# Designing a minibinder against a MarR-family regulator

The target is a MarR-family DNA-binding transcriptional regulator from Actinomycetes.

Target sequence: MAADLPAPGVSFLLTQLGTHAAAKFAARVGELDLTPPQVGMLRMIAAKPGLSQQALAGHLGMLPSKVVAFVDELEGRGLVTRTRSSRDRRVHELALTEEGTELLGDVHAVANEHEADFCRALDQDDRTRLKALLERLANSHGLTPGVHPGYRTIR

Starting minibinder: SDEKLIKRTENRLNRAIRQAYAAIVQDNKLSDKQYEEAKALKQRLLESVRQKVAALGVKAAEPEVFEAIKNEALDALAAFERKVRQ

Modelled complex:
């Protein structure tokens, strides 16, 4: 009977929820004039001061030309600086400006709001358990915690 | 510059509102109706902040003025949370 259609499995639900969550997050950071890749770049630069553009591209799994374009845009907005490395003057090291650091504070608030909205049907115990289960699955598939799949690739 | 200070001031006020809203949603079991009310309240407060900062300009960054705007918004969220918990 039509009412007996199979219930979706875990992997299908994760795809559905992941697509939904990603769209909501993109819309929210869009209010800050940021795209999710730019958020990822700002977070990585903040976490690793002095990171080169080449290293950033490697960490994010992005083409070097795309990273250069994104960094150019962020620098033009006054969010990131490039400084020649004292060790190799052909290498530029990246750092957040004060405005970039402030914007990450805004990103943090938007991200916390997103998490609260997304998970509101779950109480804290359920959220904690779900997170642990998702981390277990991610580890079993060799995914790096906290790295968005769209950034990742090492070719 | 004055434009950068004004925008930073608005963003910091919005940050406080978003954090308080997120805590209410996370810490309470809101009905669907209460959740929609919380979202609507947040949006009204964000718009109110935008309008006040636009009208005040750099004066919004003065500590006493900044705190007055922030506390007015947070008091509204706190009142909503008290109503939810009754």

All structures and binding outcomes here come from computation, and none has been measured.

## Helix 1 and the target's acidic surface

Trial 1 makes R8M, early in the binder's first helix, and predicted affinity falls. Arg8 forms salt bridges with target Glu98 and Glu99 and rests against Glu102, whereas methionine keeps no lasting contact. A neutral side chain probably has little to offer this cluster of carboxylates. The starting design remains the incumbent, the best design so far.

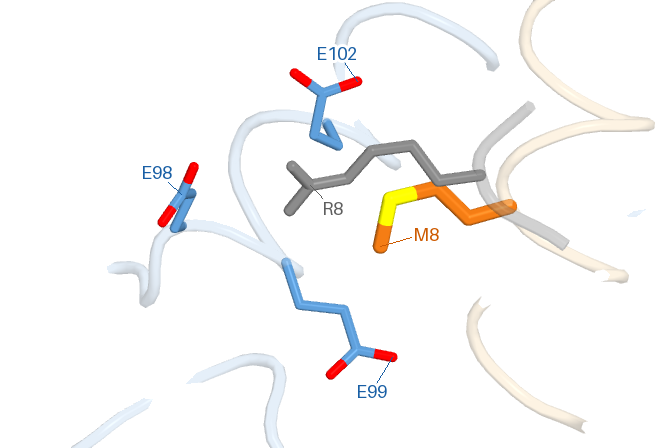
R8M beside target Glu98, Glu99 and Glu102, with the old side chain gray, the new one orange and target residues blue. Here and below, any dashes link polar atoms that lie close in one sampled model; the text counts only contacts that most of the models share.

Trial 2 combines R8Q, R12W, R15F and Y21H, all in helix 1, and underperforms badly in silico. In the incumbent, binder Arg12 pairs with target Glu102, while Arg15 bridges Glu102 and Asp106, hydrogen-bonds to the Glu102 backbone and lies over Gly105 and Ala109. The variant cannot be placed reliably on the target. Stripping so much positive charge from this face is a plausible cause, though no single substitution can be blamed.

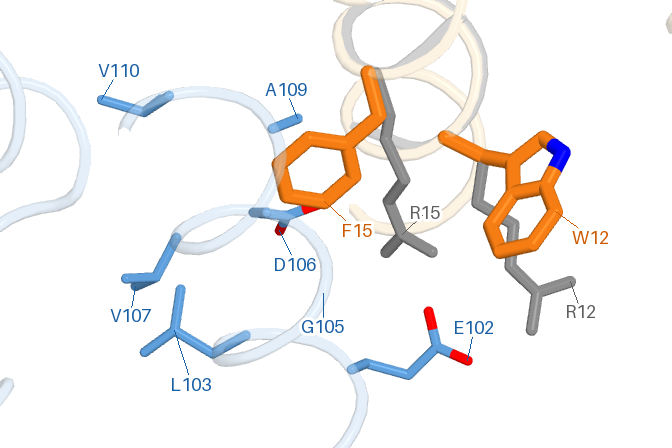
R15F and R12W, with the variant overlaid on the incumbent's pose, near target Glu102, Gly105, Asp106 and Ala109.

Trial 3, N11Y in the same helix, leaves predicted affinity essentially unchanged. Asn11 hydrogen-bonds to target Asp106; tyrosine gives up that bond but lies against Leu32, Leu103 and Asp106. Binder Lys7 gains a salt bridge to target Asp33, and Arg8 swaps Glu98 for Asp106. The gains and losses may simply cancel, and the incumbent stays.

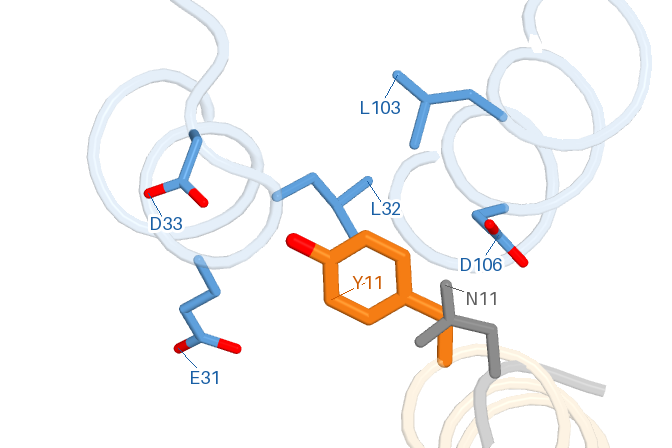
N11Y with target Leu32, Asp33, Leu103 and Asp106.

Trial 4 puts Q26F at the far end of helix 1 and performs about as well as the incumbent in silico. Gln26 hydrogen-bonds to target Gln124 and leans on Arg127. Phenylalanine spreads across Glu115, Ala116 and Arg127, with a backbone hydrogen bond to the last. Broader packing seems only to repay the lost side-chain bond, and the substitution is not kept.

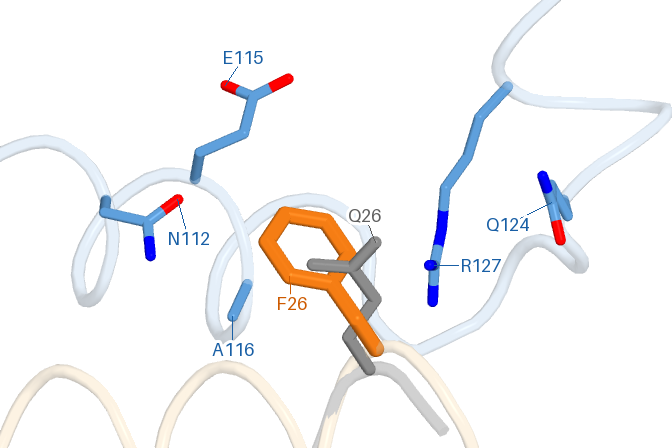
Q26F among target Glu115, Ala116, Gln124 and Arg127.

## Helices 1 and 2 and the loops

In trial 5, R8I in helix 1, A38L and K42L in helix 2, and A61S in a loop are together predicted to destabilize the complex severely. Ile8 only grazes target Glu102, and Leu42 gives up the salt bridge that Lys42 makes with Glu113. Positions 38 and 61 have no persistent target contact in either form. Binder Arg18 also loses target Glu31, although Lys4 picks up Glu99. The net loss of charge pairing is the likeliest explanation.

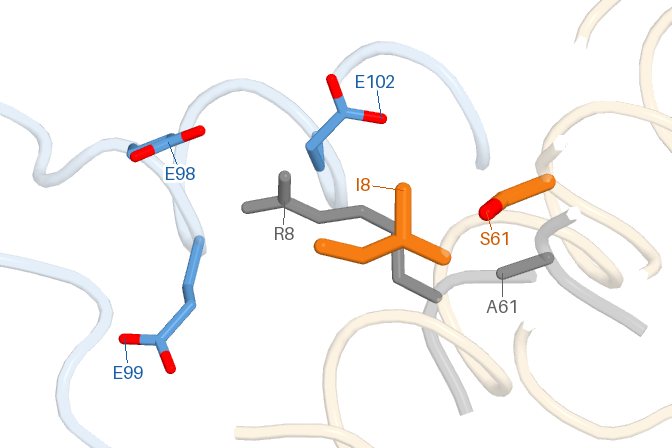
R8I and A61S, shown with target Glu98, Glu99 and Glu102.

Trial 6 brings R8H, R15Y and A22V to helix 1 and S31Y to the following loop, and predicted affinity falls sharply. No dependable pose emerges. Binder Ala22 and Ser31 only brush the target in the incumbent, so larger residues there might crowd it. As in trial 2, however, Arg8 and Arg15 are both gone, and their lost salt bridges could be enough.

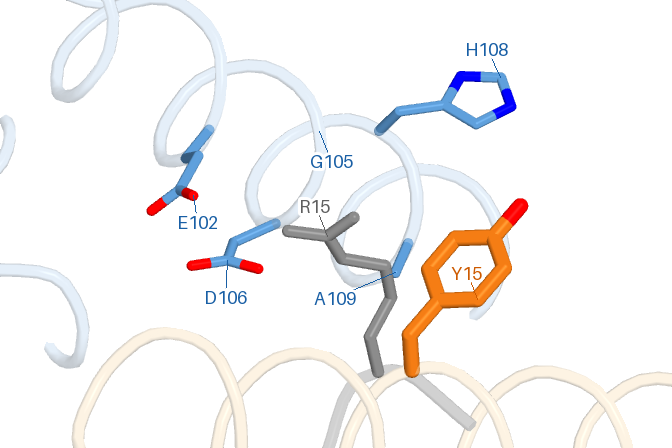
R15Y near target Glu102, Gly105, Asp106 and Ala109.

Trial 7, Y21R in helix 1, is predicted to destabilize the complex. Tyr21 lies against target Glu113 and Asp117 and hydrogen-bonds to the latter. Arginine forms salt bridges with both but comes close to target Arg28, and binder Tyr35 loses its hydrogen bond to Asp117. Repulsion and the loss of the ring may outweigh the new ion pairs.

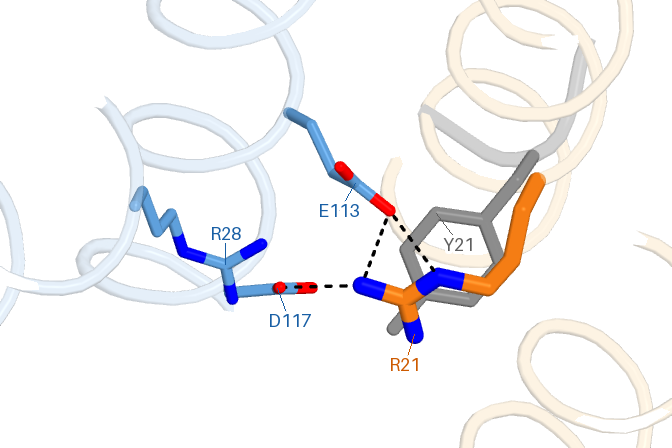
Y21R with target Arg28, Glu113 and Asp117.

With N11R, trial 8 neither raises nor lowers predicted affinity appreciably. Arginine replaces the asparagine's hydrogen bond with salt bridges to target Glu99 and Asp106, and touches Leu103. Binder Arg8 and Arg15 already engage those carboxylates, so more charge may be redundant. The incumbent is retained.

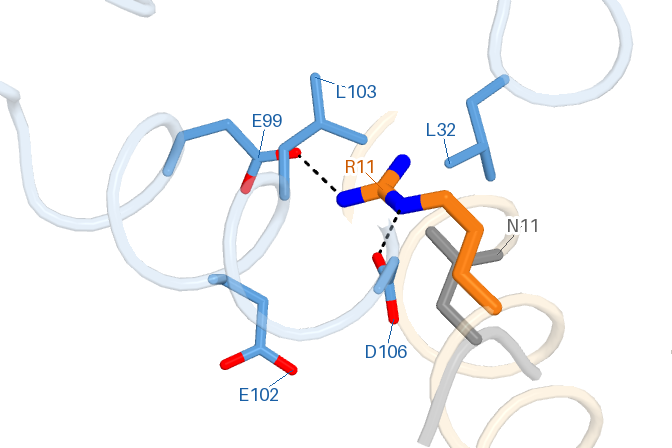
N11R beside target Glu99, Leu103 and Asp106.

Trial 9 places L30Y in the loop after helix 1 and underperforms in silico. The Leu30 backbone hydrogen-bonds to target Arg120, which Tyr30 merely skims. Since that bond uses the main chain, the bulkier ring presumably shifts the loop. Binder Arg8 also loses target Glu98, and a new contact from binder Asn28 to target Asp123 does not appear to compensate.

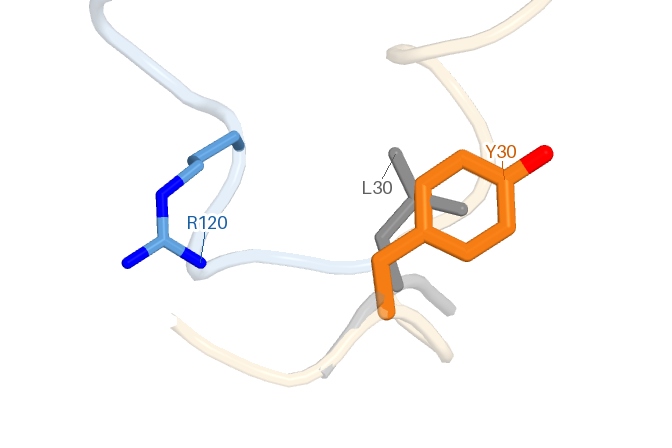
L30Y next to target Arg120.

Trial 10, L46F in helix 2, is predicted to stabilize the complex and becomes the incumbent. Neither residue holds a stable contact with the target. Elsewhere, binder Arg15, Arg18 and Gln26 gain packing against target Asp106, Ala109 and Ala116 respectively, while Arg8 loses its bridges to Glu98 and Glu99, so those bridges cannot be indispensable. The ring may adjust how the binder's helices sit together, but the contacts give no clear explanation.

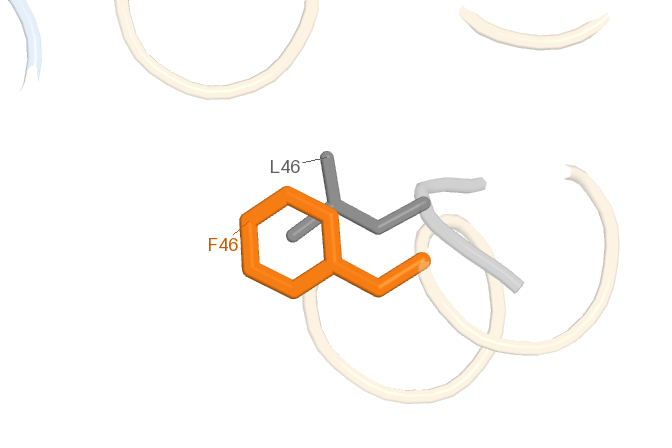
L46F, with no target residue near enough to be drawn.

## The stretch from target Ala109 to Arg127

Trial 11 adds Q19N in helix 1 to the Phe46 design, and predicted affinity rises. Gln19 makes only glancing contact with target Ala109, whereas Asn19 hydrogen-bonds to Asn112. Binder Ala22 also settles against Asn112, and Gln26 against Arg127. The shorter side chain probably holds its amide at a better distance for that bond. This design takes over as incumbent.

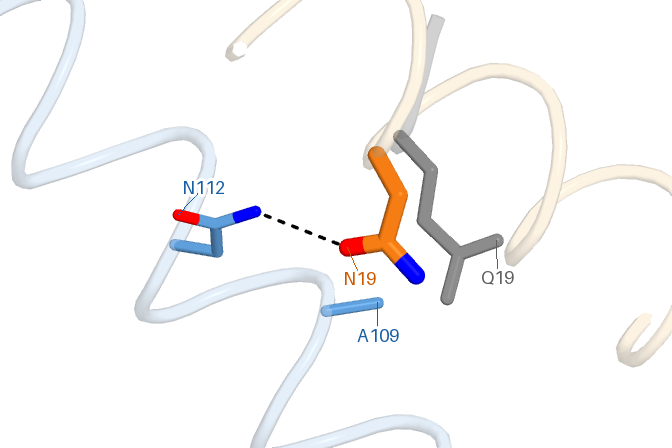
Q19N with target Ala109 and Asn112.

Trial 12 tries Q26F on this new background, with no clear change in predicted affinity. Gln26 now already rests on target Ala116 and Arg127, and the ring adds only Glu115. That is apparently too little to matter, so glutamine stays.

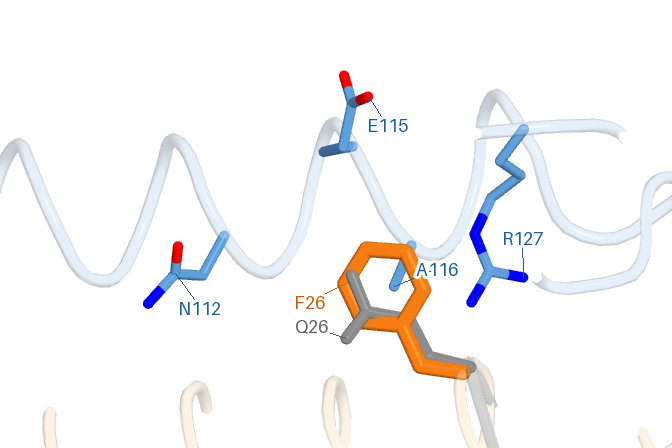
Q26F near target Glu115, Ala116 and Arg127.

Trial 13 joins N11Y, A16S and Q26F in helix 1 with F66K in helix 3, and outperforms the incumbent in silico. Tyr11 leaves target Asp106 for the hydrophobic Leu32 and Leu103, and binder Arg8 gains a salt bridge to Asp106. Phe26 again covers Glu115, Ala116 and Arg127. Positions 16 and 66 make no sustained target contact before or after. Each aromatic substitution was neutral alone, so the gain could reflect their combination, the background, or indirect effects of Ser16 and Lys66. All four are carried forward.

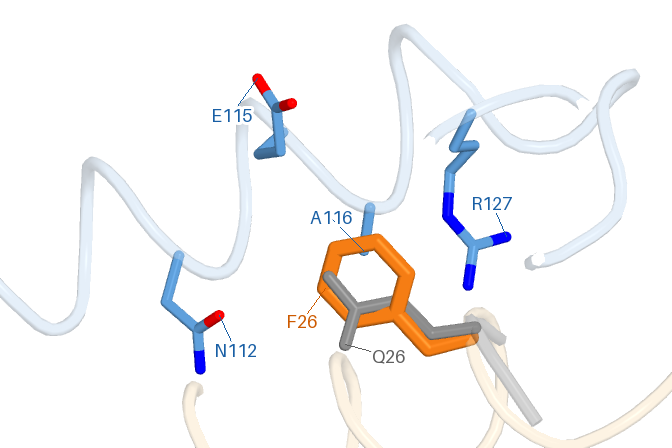
Q26F in the combined variant, with target Glu115, Ala116 and Arg127.

For trial 14, which makes R15Q and F26L in helix 1, L30I in the loop and F46I in helix 2, predicted affinity falls steeply. The variant has no trustworthy pose. Glutamine cannot reproduce Arg15's salt bridges to target Glu102 and Asp106, two aromatic rings are lost, and a β-branched residue may disturb the loop at target Arg120. Every variant lacking Arg15 has lost its pose, which is suggestive, but each carries other substitutions too.

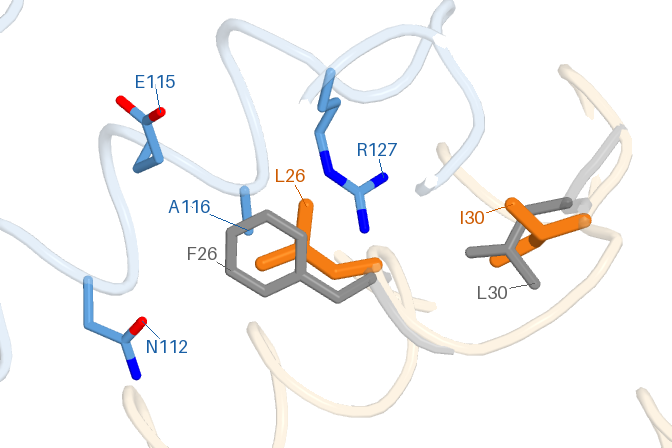
F26L and L30I, with the variant superposed on the incumbent's pose, near target Glu115, Ala116 and Arg127.

Trial 15 applies Y21R to the current incumbent and is predicted to destabilize the complex. Arginine again bridges target Glu113 and Asp117 while approaching Arg28. This time binder Asn19 loses its hydrogen bond to target Asn112, and Phe26 trades Glu115 for Gln124. The same result on two backgrounds suggests that the neutral ring suits this mixed-charge site better.

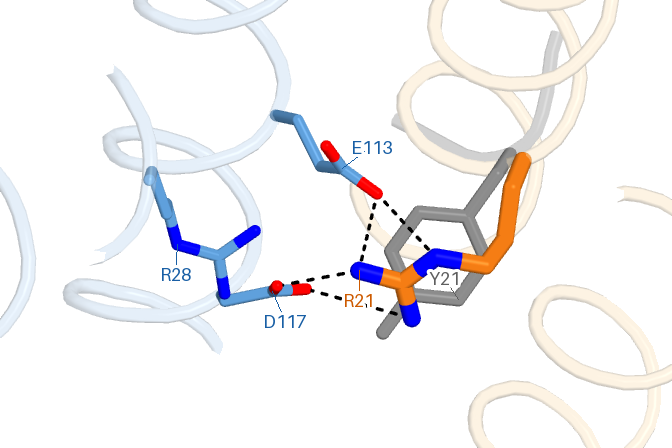
Y21R beside target Arg28, Glu113 and Asp117.

## What the target wants

The best design is that of trial 13, carrying N11Y, A16S, Q19N, Q26F, L46F and F66K. It far outperforms the start in silico, and its interface is modelled with confidence.

Final sequence: SDEKLIKRTEYRLNRSIRNAYAAIVFDNKLSDKQYEEAKALKQRLFESVRQKVAALGVKAAEPEVKEAIKNEALDALAAFERKVRQ

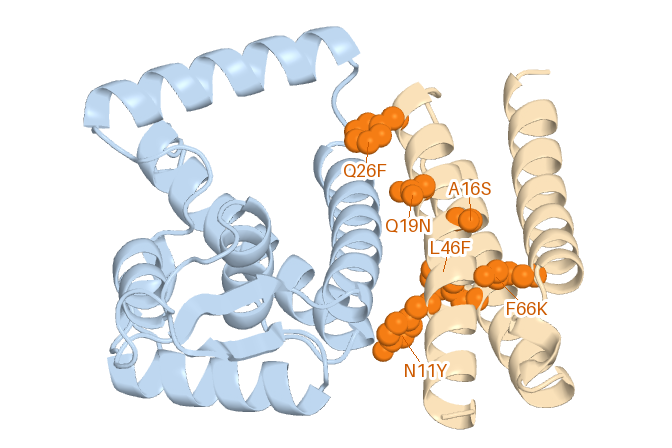
The final complex, with the target pale blue, the binder pale orange and side chains that differ from the start as orange spheres.

The predictions favor a first helix that meets the target's acidic surface with arginines: Arg8 at Glu99 and Asp106, Arg15 at Glu102 and Asp106, and Arg18 at Glu31 and Glu113. Further along, they favor a short amide at binder position 19 for target Asn112 and tyrosine at 21 for Glu113 and Asp117. Aromatic rings fit at 11, against target Leu32 and Leu103, and at 26, against Ala116 and Arg127, though neither helps alone.

Beyond helix 1, the best model keeps the binder's Leu30 backbone and Asp32 on target Arg120, Tyr35 on Asp117 and Lys42 on Glu113. Phenylalanine at 46 is favored, probably for an indirect effect.

The predictions argue against methionine at 8, removing several interface charges at once, tyrosine at 30, and arginine at 21, where a new positive charge comes close to target Arg28.